User: The target is guanylate kinase from the PVC group.

Target sequence: MTRRRRPVLLIISAPSGTGKTTLAKRLLAEFKRMRRCITCTTRPRRPGEINGRDYIFLDEAEFQRRAAQGYFLEHAKVHGHCYGTPRLRVEQALSDGCDLLLAIDVQGAAQIRKLISRAPGSILAEAFVDVFVAPPSMAALKARLEKRGQDDRATMHLRLRNAAREMACARCYRYLVVNERLAAALASLRAIILAEHCRREGG

Starting nanobody sequence: EVQLVESGGGLVQPGGSLTLSCAASGFTFSDYIMAWYRQAPGKKRELVAYILSSGSPNYMKSVKGRFTISRDNAKNSVYLQMNSLRAEDTAVYYCAAVPGKGFTYYWGQGTLVTVSS

Structure prediction before any mutation:
């Protein structure tokens, strides 16, 4: 016998190097009812990956058939491979009372935002919570990337331009979390999740 | 024009069984994902089950093992076999087609299922 609470589809976007992956791992470890949203990919399975757990691995033809059928909330081509978030599997998990975490780029988040704006009473729209995780400043991000020492000048410039473009998208998100200290950023994300579970339908 | 027509709803006792049918027209049925949703009084419409064009099914946790979705692409029909029915299964059940493009599902008018002694 489980008391129903509002399910959460937590969307996290962040510039590269902002700690999104670490935050996602920490949230999944803390929230027992939250699961990573499993996406489809045309990328070949790597050793140790399990179909249906890490990704749903599809060939290109099947991916395109599903895309044409409206199977995906969002999909994109990344480094020569397709990735897509399965719409009905997300709806099913939310209906079963699970929370979901989906770490995607700003363009994927925009696709979902557009879809739910046209379906305001849907379980997706009711559960949708988008958070942009930002570095404390562009200067702080630059300093972090320089400290790693892995990039030449042209690559560094490109990463900073991409980060600035992504930061400009932050105002479309319901929440902004600045990741200056990991523990403080995690506390902010925890507070958002807990508050959203308490949100009343219809206001 | 897309049309989805549900049938087979009715009154059934707890523990009973019921089969819902949905006849589809106005599109190439075999290309579409088909789904059953339900809406109980005072609640949001929720997904119950769906079935890919390949015939691969998926179920909401509370109905898994009790309900079976199937499709017959030659007859443009999707079915929901409901066994071991409970009072909480009482709802209007809607057939839905997920379009290949766009953001709008196509819906039937619904068929009422009442589980009561």
């Amino acid at each position: 016998m489980t008391r129903r609470r509002r399910p959460v589809l937590l969307i996290i976007s962040a510039p590269s190097g902002t700690g999104k992956t670490t935050l996602a791992k920490r949230l999944l470890a803390e929230f027992k009812r939250m699961r990573r949203c499993i996406t489809c990919t045309t990328r070949p399975r790597r050793p140790g990956e399990i179909n249906g757990r890490d990704y749903i691995f599809l060939d290109e033809a099947e991916f395109q058939r599903r895309a044409a059928q409206g199977y995906f909330l969002e999909h994109a081509k990344v480094h020569g491979h397709c990735y897509g978030t399965p719409r009905l599997r997300v709806e099913q998990a939310l209906s079963d009372g699970c929370d979901l975490l989906l770490a995607i780029d700003v363009q994927g988040a925009a696709q979902i935002r557009k879809l739910i704006s046209r379906a305001p009473g849907s379980i997706l729209a009711e559960a949708f919570v988008d958070v942009f995780v930002a570095p404390p400043s562009m200067a702080a991000l630059k300093a972090r990337l320089e400290k790693r020492g892995q990039d030449d000048r042209a690559t560094m410039h490109l990463r900073l331009r991409n980060a600035a473009r992504e930061m400009a998208c932050a105002r479309c998100y319901r929440y902004l979390v600045v990741n200056e200290r990991l523990a403080a950023a995690l506390a902010s994300l925890r507070a958002i999740i807990l508050a959203e579970h308490c949100r009343r339908e219809g206001g | 024009e897309v049309q989805l027509v549900e049938s087979g709803g009715g009154l059934v006792q707890p523990g009973g069984s019921l089969t819902l049918s949905c006849a589809a027209s106005g599109f190439t049925f075999s290309d579409y994902i088909m789904a059953w949703y339900r809406q109980a009084p005072g609640k949001k419409r929720e997904l119950v089950a769906y079935i890919l064009s390949s015939g691969s099914p998926n179920y909401m946790k509370s109905v898994k093992g009790r309900f079976t979705i199937s499709r017959d692409n030659a007859k443009n029909s999707v079915y929901l076999q409901m066994n071991s029915l409970r009072a909480e299964d009482t709802a209007v059940y809607y057939c839905a087609a997920v379009p290949g493009k766009g953001f709008t599902y196509y819906w039937g008018q619904g068929t009422l299922v009442t589980v009561s002694s």

Reply: All structures and binding effects here are computed, not measured.

User: With each chain numbered sequentially, what does G100L in the binder's CDR3 do?

Reply: Predicted affinity falls. The backbone of G100 hydrogen bonds to the backbone of target G70, whereas the leucine variant has no reliable pose. Such a close approach to a target loop may leave little room for a side chain. The starting design remains the template for further substitutions.

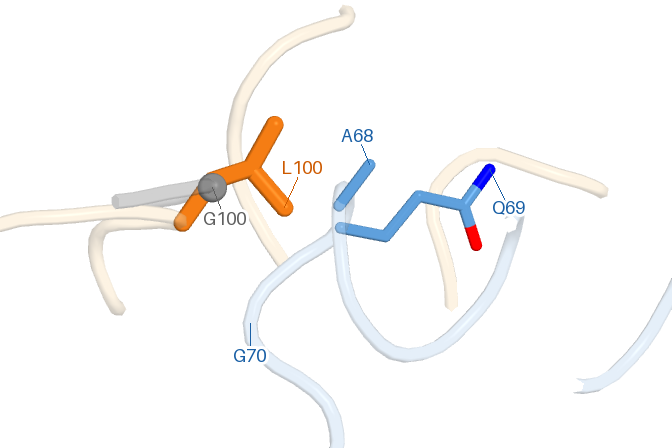
G100L beside target A68, Q69 and G70, with the old side chain gray, the new one orange and target residues blue. The close-ups each come from a single predicted structure, whose polar contacts are dashed; the text goes by what most predictions agree on, which may be fewer bonds.

User: What about I33K/Y59Q/F103L, one substitution in each CDR?

Reply: The combination is predicted to be damaging and is dropped. In the template, I33 rests against target Y71, the Y59 backbone hydrogen bonds to target Q92, and F103 lies against target L115 and R118. The variant cannot be placed with confidence, and no single substitution can be blamed.

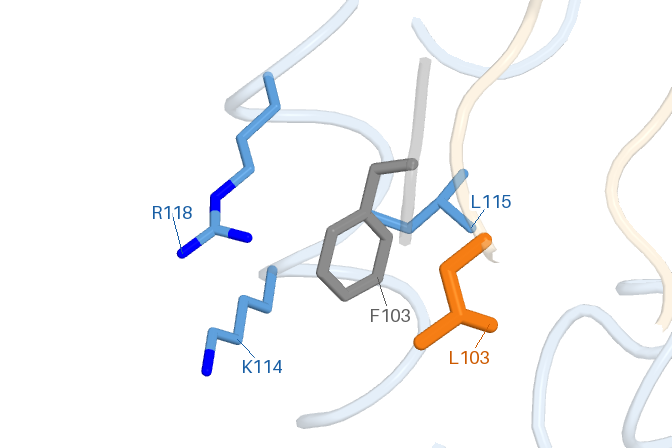
F103L near target K114, L115 and R118, with the variant overlaid on the earlier pose.

User: How does P99F in CDR3 fare?

Reply: It is predicted to diminish binding, so proline stays. P99 only grazes target Q69 and G70, yet with phenylalanine the pose is uncertain. Proline may help shape the loop, or the aromatic ring may be too bulky here.

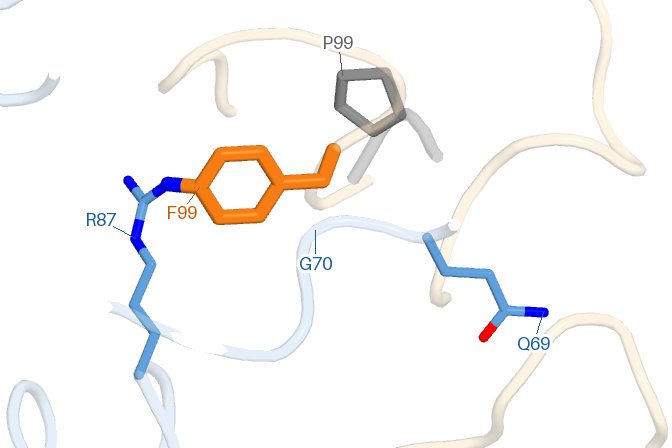
P99F with target Q69, G70 and R87.

User: And Y105V, further along CDR3?

Reply: Predicted affinity decreases, and the template is unchanged. Y105 sits against target R87 and L88 and hydrogen bonds to target E91. Valine lacks both the reach and the hydroxyl, which plausibly explains why no dependable pose emerges.

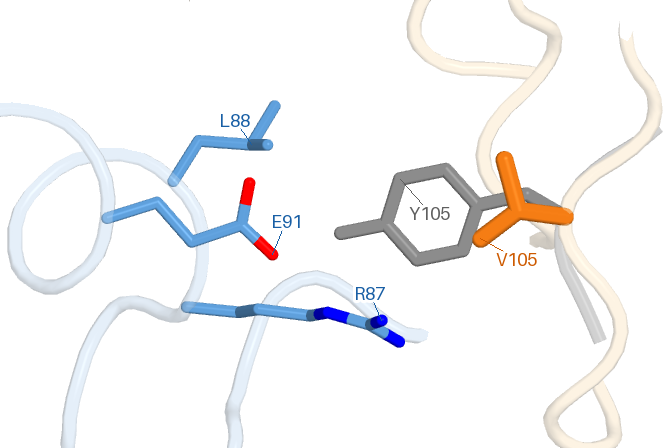
Y105V with target R87, L88 and E91.

User: What happens with S53T/G100F/F103V?

Reply: This variant is inferior by the score and is set aside. In the template, S53 in CDR2 hydrogen bonds to target Q69, while G100 meets target G70 and F103 meets target L115 and R118. The new pose is unresolved. Bulk at position 100 is again a suspect, though either other substitution could contribute.

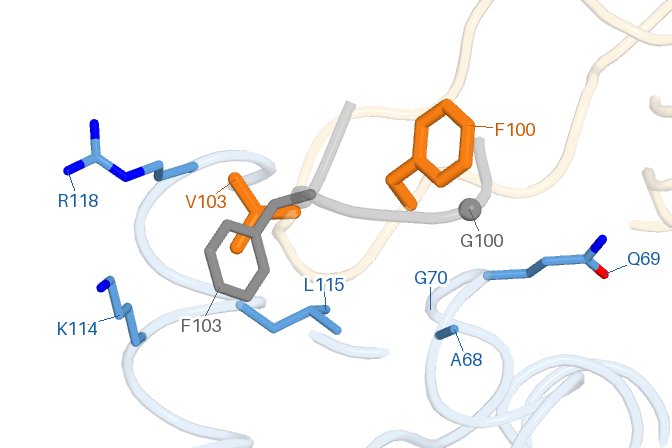
G100F/F103V with target A68, Q69, G70, K114, L115 and R118.

User: What does L52F/S56Q in CDR2 do?

Reply: Predicted affinity rises, and this becomes the template. L52 touches target Y71, while F52 reaches target R66 too. S56 has no stable contact, and Q56 brushes target E62 and R66. The larger ring probably suits the flat faces of tyrosine and arginine, although this pair alone cannot assign credit.

Elsewhere, the S53 backbone gains a hydrogen bond to target Q69, and P99 settles against target R87. Binder Y37 and Y59 lose their hydrogen bonds to target E91 and Q92, and K44 loses its salt bridge with target E126.

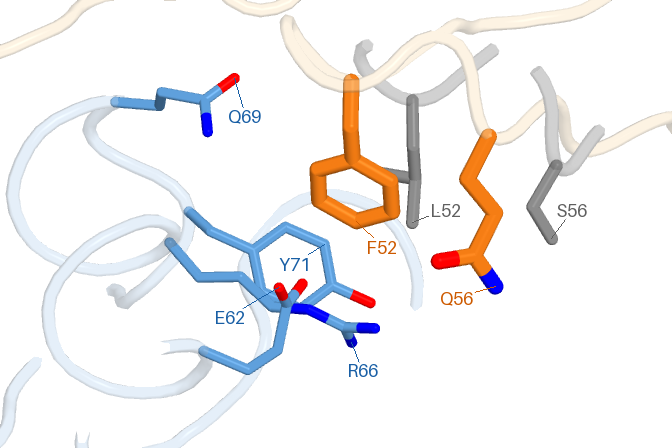
L52F/S56Q with target E62, R66, Q69 and Y71.

User: How about S53N/G100Y/Y105F?

Reply: Predicted affinity falls sharply, so the template stands. There, S53 hydrogen bonds to target Q69 through both backbone and side chain, G100 skims target A68, Q69 and G70, and Y105 hydrogen bonds to target E91. The variant has no trustworthy pose. Altering the serine, crowding position 100 and removing the Y105 hydroxyl may all play a part.

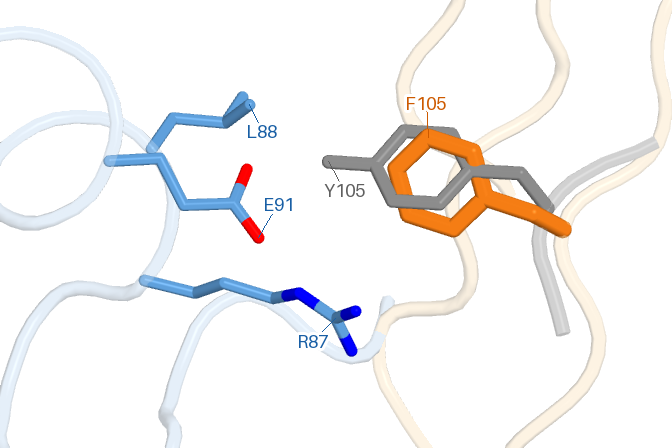
Y105F near target R87, L88 and E91, with the variant overlaid on the earlier pose.

User: And Q56D?

Reply: It is predicted to be tolerated, with essentially no change, and the template keeps Q56. Glutamine lightly touches target E62 and R66, and aspartate only R66, while binder P99 loses its packing against target R87. Position 56 seems peripheral in this setting.

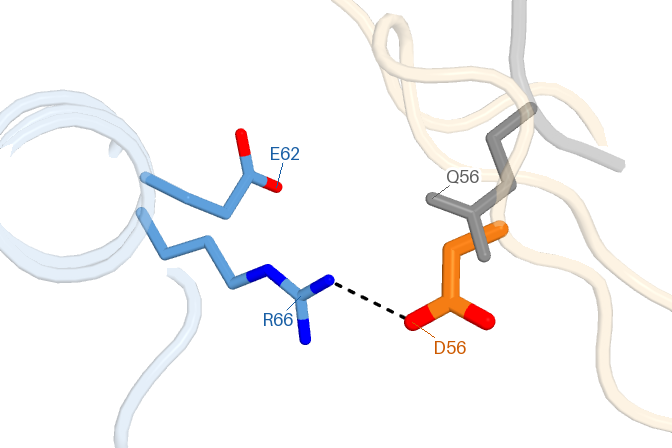
Q56D with target E62 and R66.

User: What does the reversion F52L do?

Reply: It is predicted to diminish binding, so F52 stays. Leucine retains target Y71 but loses R66. Binder Y37 regains its hydrogen bond to target E91, but the S53 backbone bond to target Q69 and the P99 contact with target R87 disappear. This suggests that reaching R66 helps in this template.

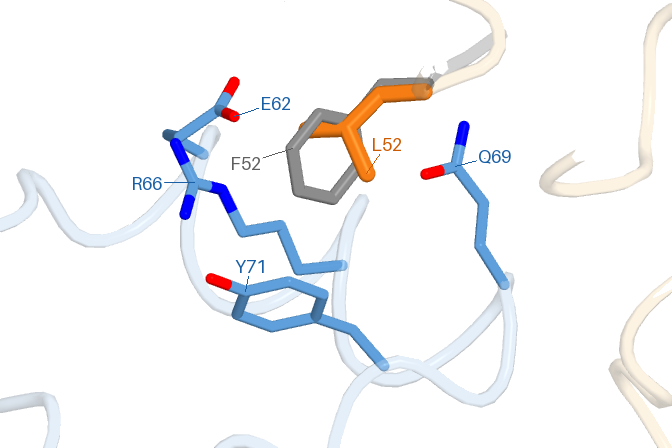
F52L with target E62, R66, Q69 and Y71.

User: And the two together, F52L/Q56D?

Reply: The pair is predicted to be severely damaging and is discarded. No convincing pose remains. F52 and Q56 both touch target R66 in the template, so changing both may loosen that patch, but the contacts do not explain the size of the drop.

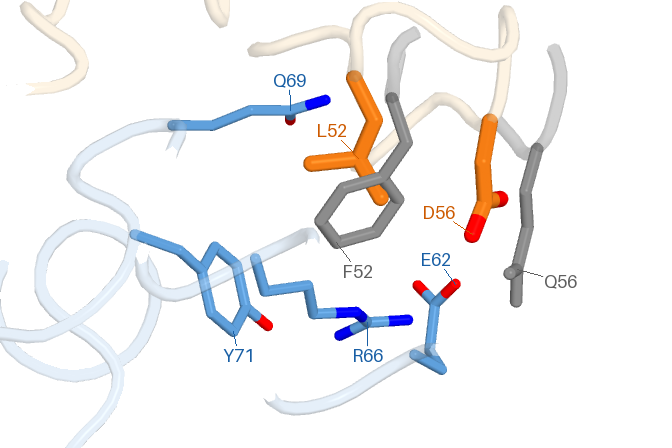
F52L/Q56D with target E62, R66, Q69 and Y71.

User: How does D31S/V98L/F103L fare?

Reply: It is predicted to boost binding and becomes the template. In CDR1, D31 grazes target A68 and Q69, and S31 only Q69. In CDR3, L98 lies against target L88, as valine does. The clearest shift is at 103: phenylalanine contacts target K114, L115 and R118, whereas leucine nestles against target R87, A119 and L124.

The binder's G102 backbone gains a hydrogen bond to target R87 and Y105 regains target L88, while M60 and P99 lose their packing against target Q92 and R87. CDR3 may fit more snugly, but no substitution is isolated, and F103L also appears in an earlier inferior variant.

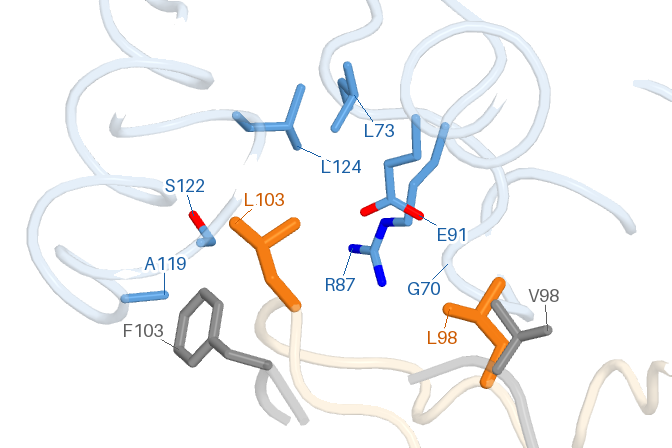
V98L/F103L with target G70, L73, R87, E91, A119, S122 and L124, with the old binder overlaid on the new pose.

User: What about I33L/F52T?

Reply: Predicted affinity decreases, and neither substitution is kept. In the template, I33 and F52 both lean on target Q69 and Y71, and F52 also on R66. The variant adopts a different pose, with L33 against target L88 and Q92 and T52 just reaching target S95. The original hydrophobic pair probably helps hold the binder over Y71.

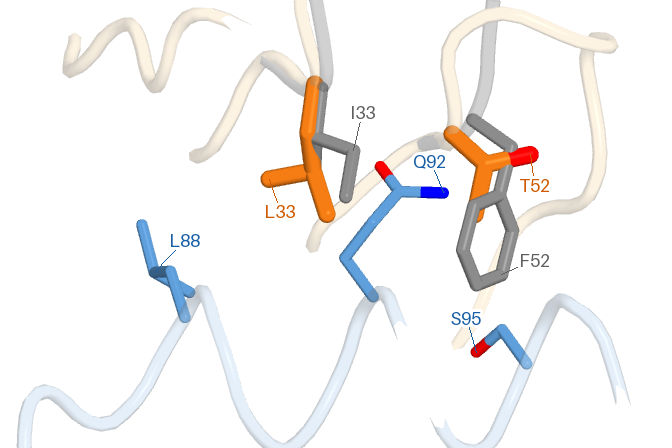
I33L/F52T with target L88, Q92 and S95, with the old binder overlaid on the new pose.

User: What happens with Y50N/G100A/L103V?

Reply: The variant is far inferior by the score, so the template holds. Y50 in CDR2 hydrogen bonds to target Y71 and presses against it and L88. G100 skims target Q69 and G70, and L103 meets target R87, A119 and L124. The variant cannot be placed reliably. Shorter side chains at 50 and 103 may sacrifice packing, and even alanine may crowd position 100.

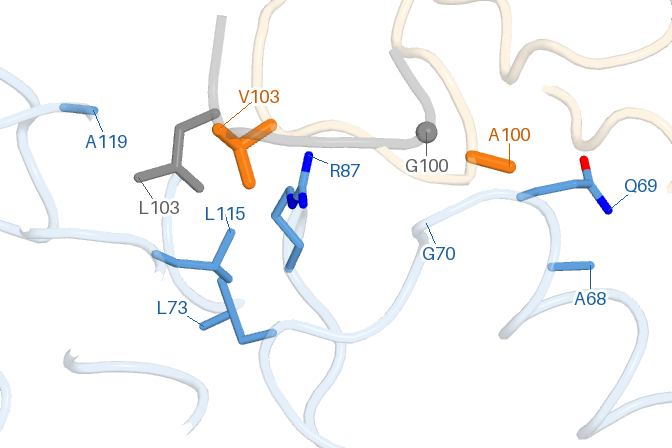
G100A/L103V near target A68, Q69, G70, L73, R87, L115 and A119, with the variant overlaid on the earlier pose.

User: And N58D in CDR2?

Reply: It is predicted to be advantageous and joins the template. N58 has no lasting target contact, whereas D58 forms a salt bridge with target R89. That arginine also gains a hydrogen bond to the binder's Y59 backbone and packing from M60. Aspartate is about the size of asparagine, so the added negative charge is the likely cause.

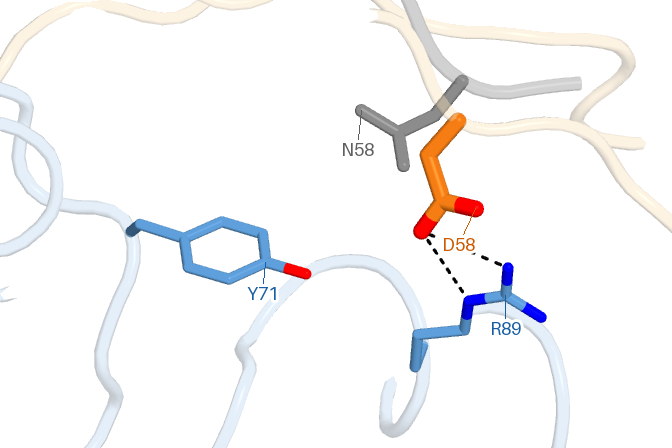
N58D with target Y71 and R89.

User: What does I33Y/F52V/Y59W do?

Reply: Predicted affinity falls steeply, and the template is retained. There, I33 contacts target Q69 and Y71, F52 contacts target R66 and Y71, and the Y59 backbone bonds to target R89. The variant yields no credible pose. Enlarging one side chain beside Y71 while shrinking another may spoil the fit, though tryptophan could also interfere.

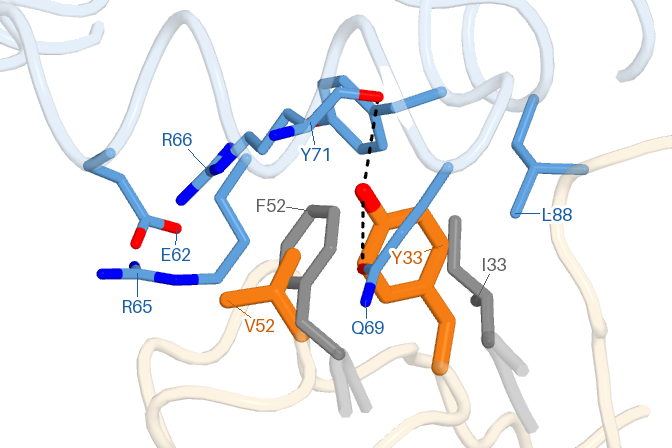
I33Y/F52V with target E62, R65, R66, Q69, Y71 and L88.

User: How does F52L fare on the current template?

Reply: It is predicted to be tolerated, with about the same result, and F52 is kept. Here leucine touches both target R66 and Y71, just as phenylalanine does. In the earlier template it misses R66, so making that contact may matter more than having an aromatic ring.

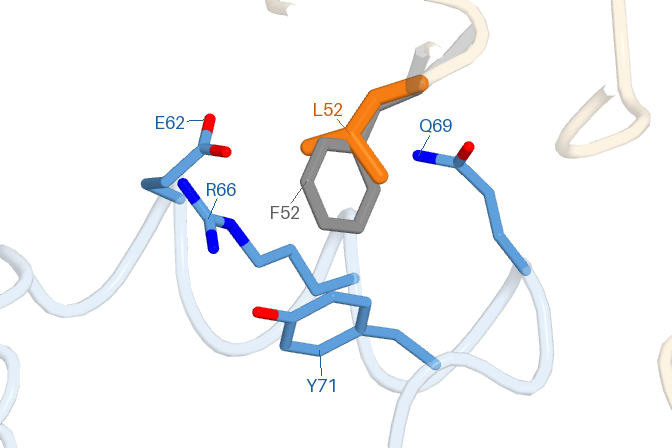
F52L with target E62, R66, Q69 and Y71.

User: Which design is best overall, and what does this target want from a binder?

Reply: The best carries D31S/L52F/S56Q/N58D/V98L/F103L. It is far superior to the start by the score, and its interface is predicted with confidence.

Final sequence: EVQLVESGGGLVQPGGSLTLSCAASGFTFSSYIMAWYRQAPGKKRELVAYIFSSGQPDYMKSVKGRFTISRDNAKNSVYLQMNSLRAEDTAVYYCAALPGKGLTYYWGQGTLVTVSS

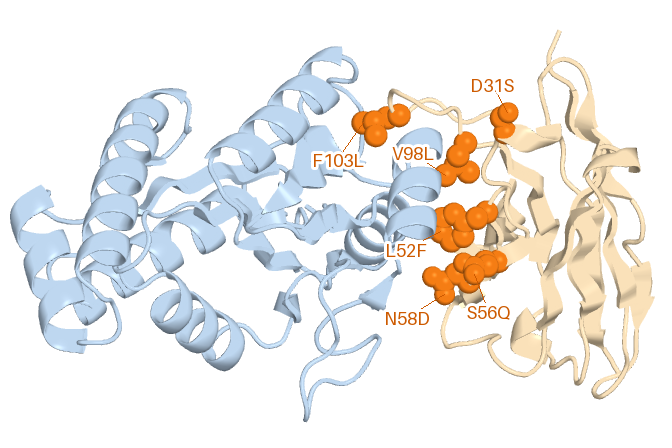
The whole final complex, with the target pale blue, the binder pale orange and side chains that differ from the start as orange spheres.

The predictions favor hydrophobic and aromatic side chains around target Y71, supplied by binder I33, Y50 and F52. Position 52 does best when it also reaches target R66, which phenylalanine does more consistently than leucine. Nearby, the small, polar S53 hydrogen bonds to target Q69. Q56 bonds to target R66 in the final model, but appears less critical.

They also favor a negative charge at binder 58, facing target R89, and tyrosine at 105, lying against target L88 and bonding to E91. The aliphatic L98 and L103 cover target L88 and the L115 and A119 patch, respectively, though their support comes only from a combined variant.

The predictions argue against phenylalanine at binder 99, valine at 105 and, judging from combinations, short branched residues at 52 or leucine there alongside D56. They favor keeping glycine at 100, since every variant that replaces it has lower predicted affinity.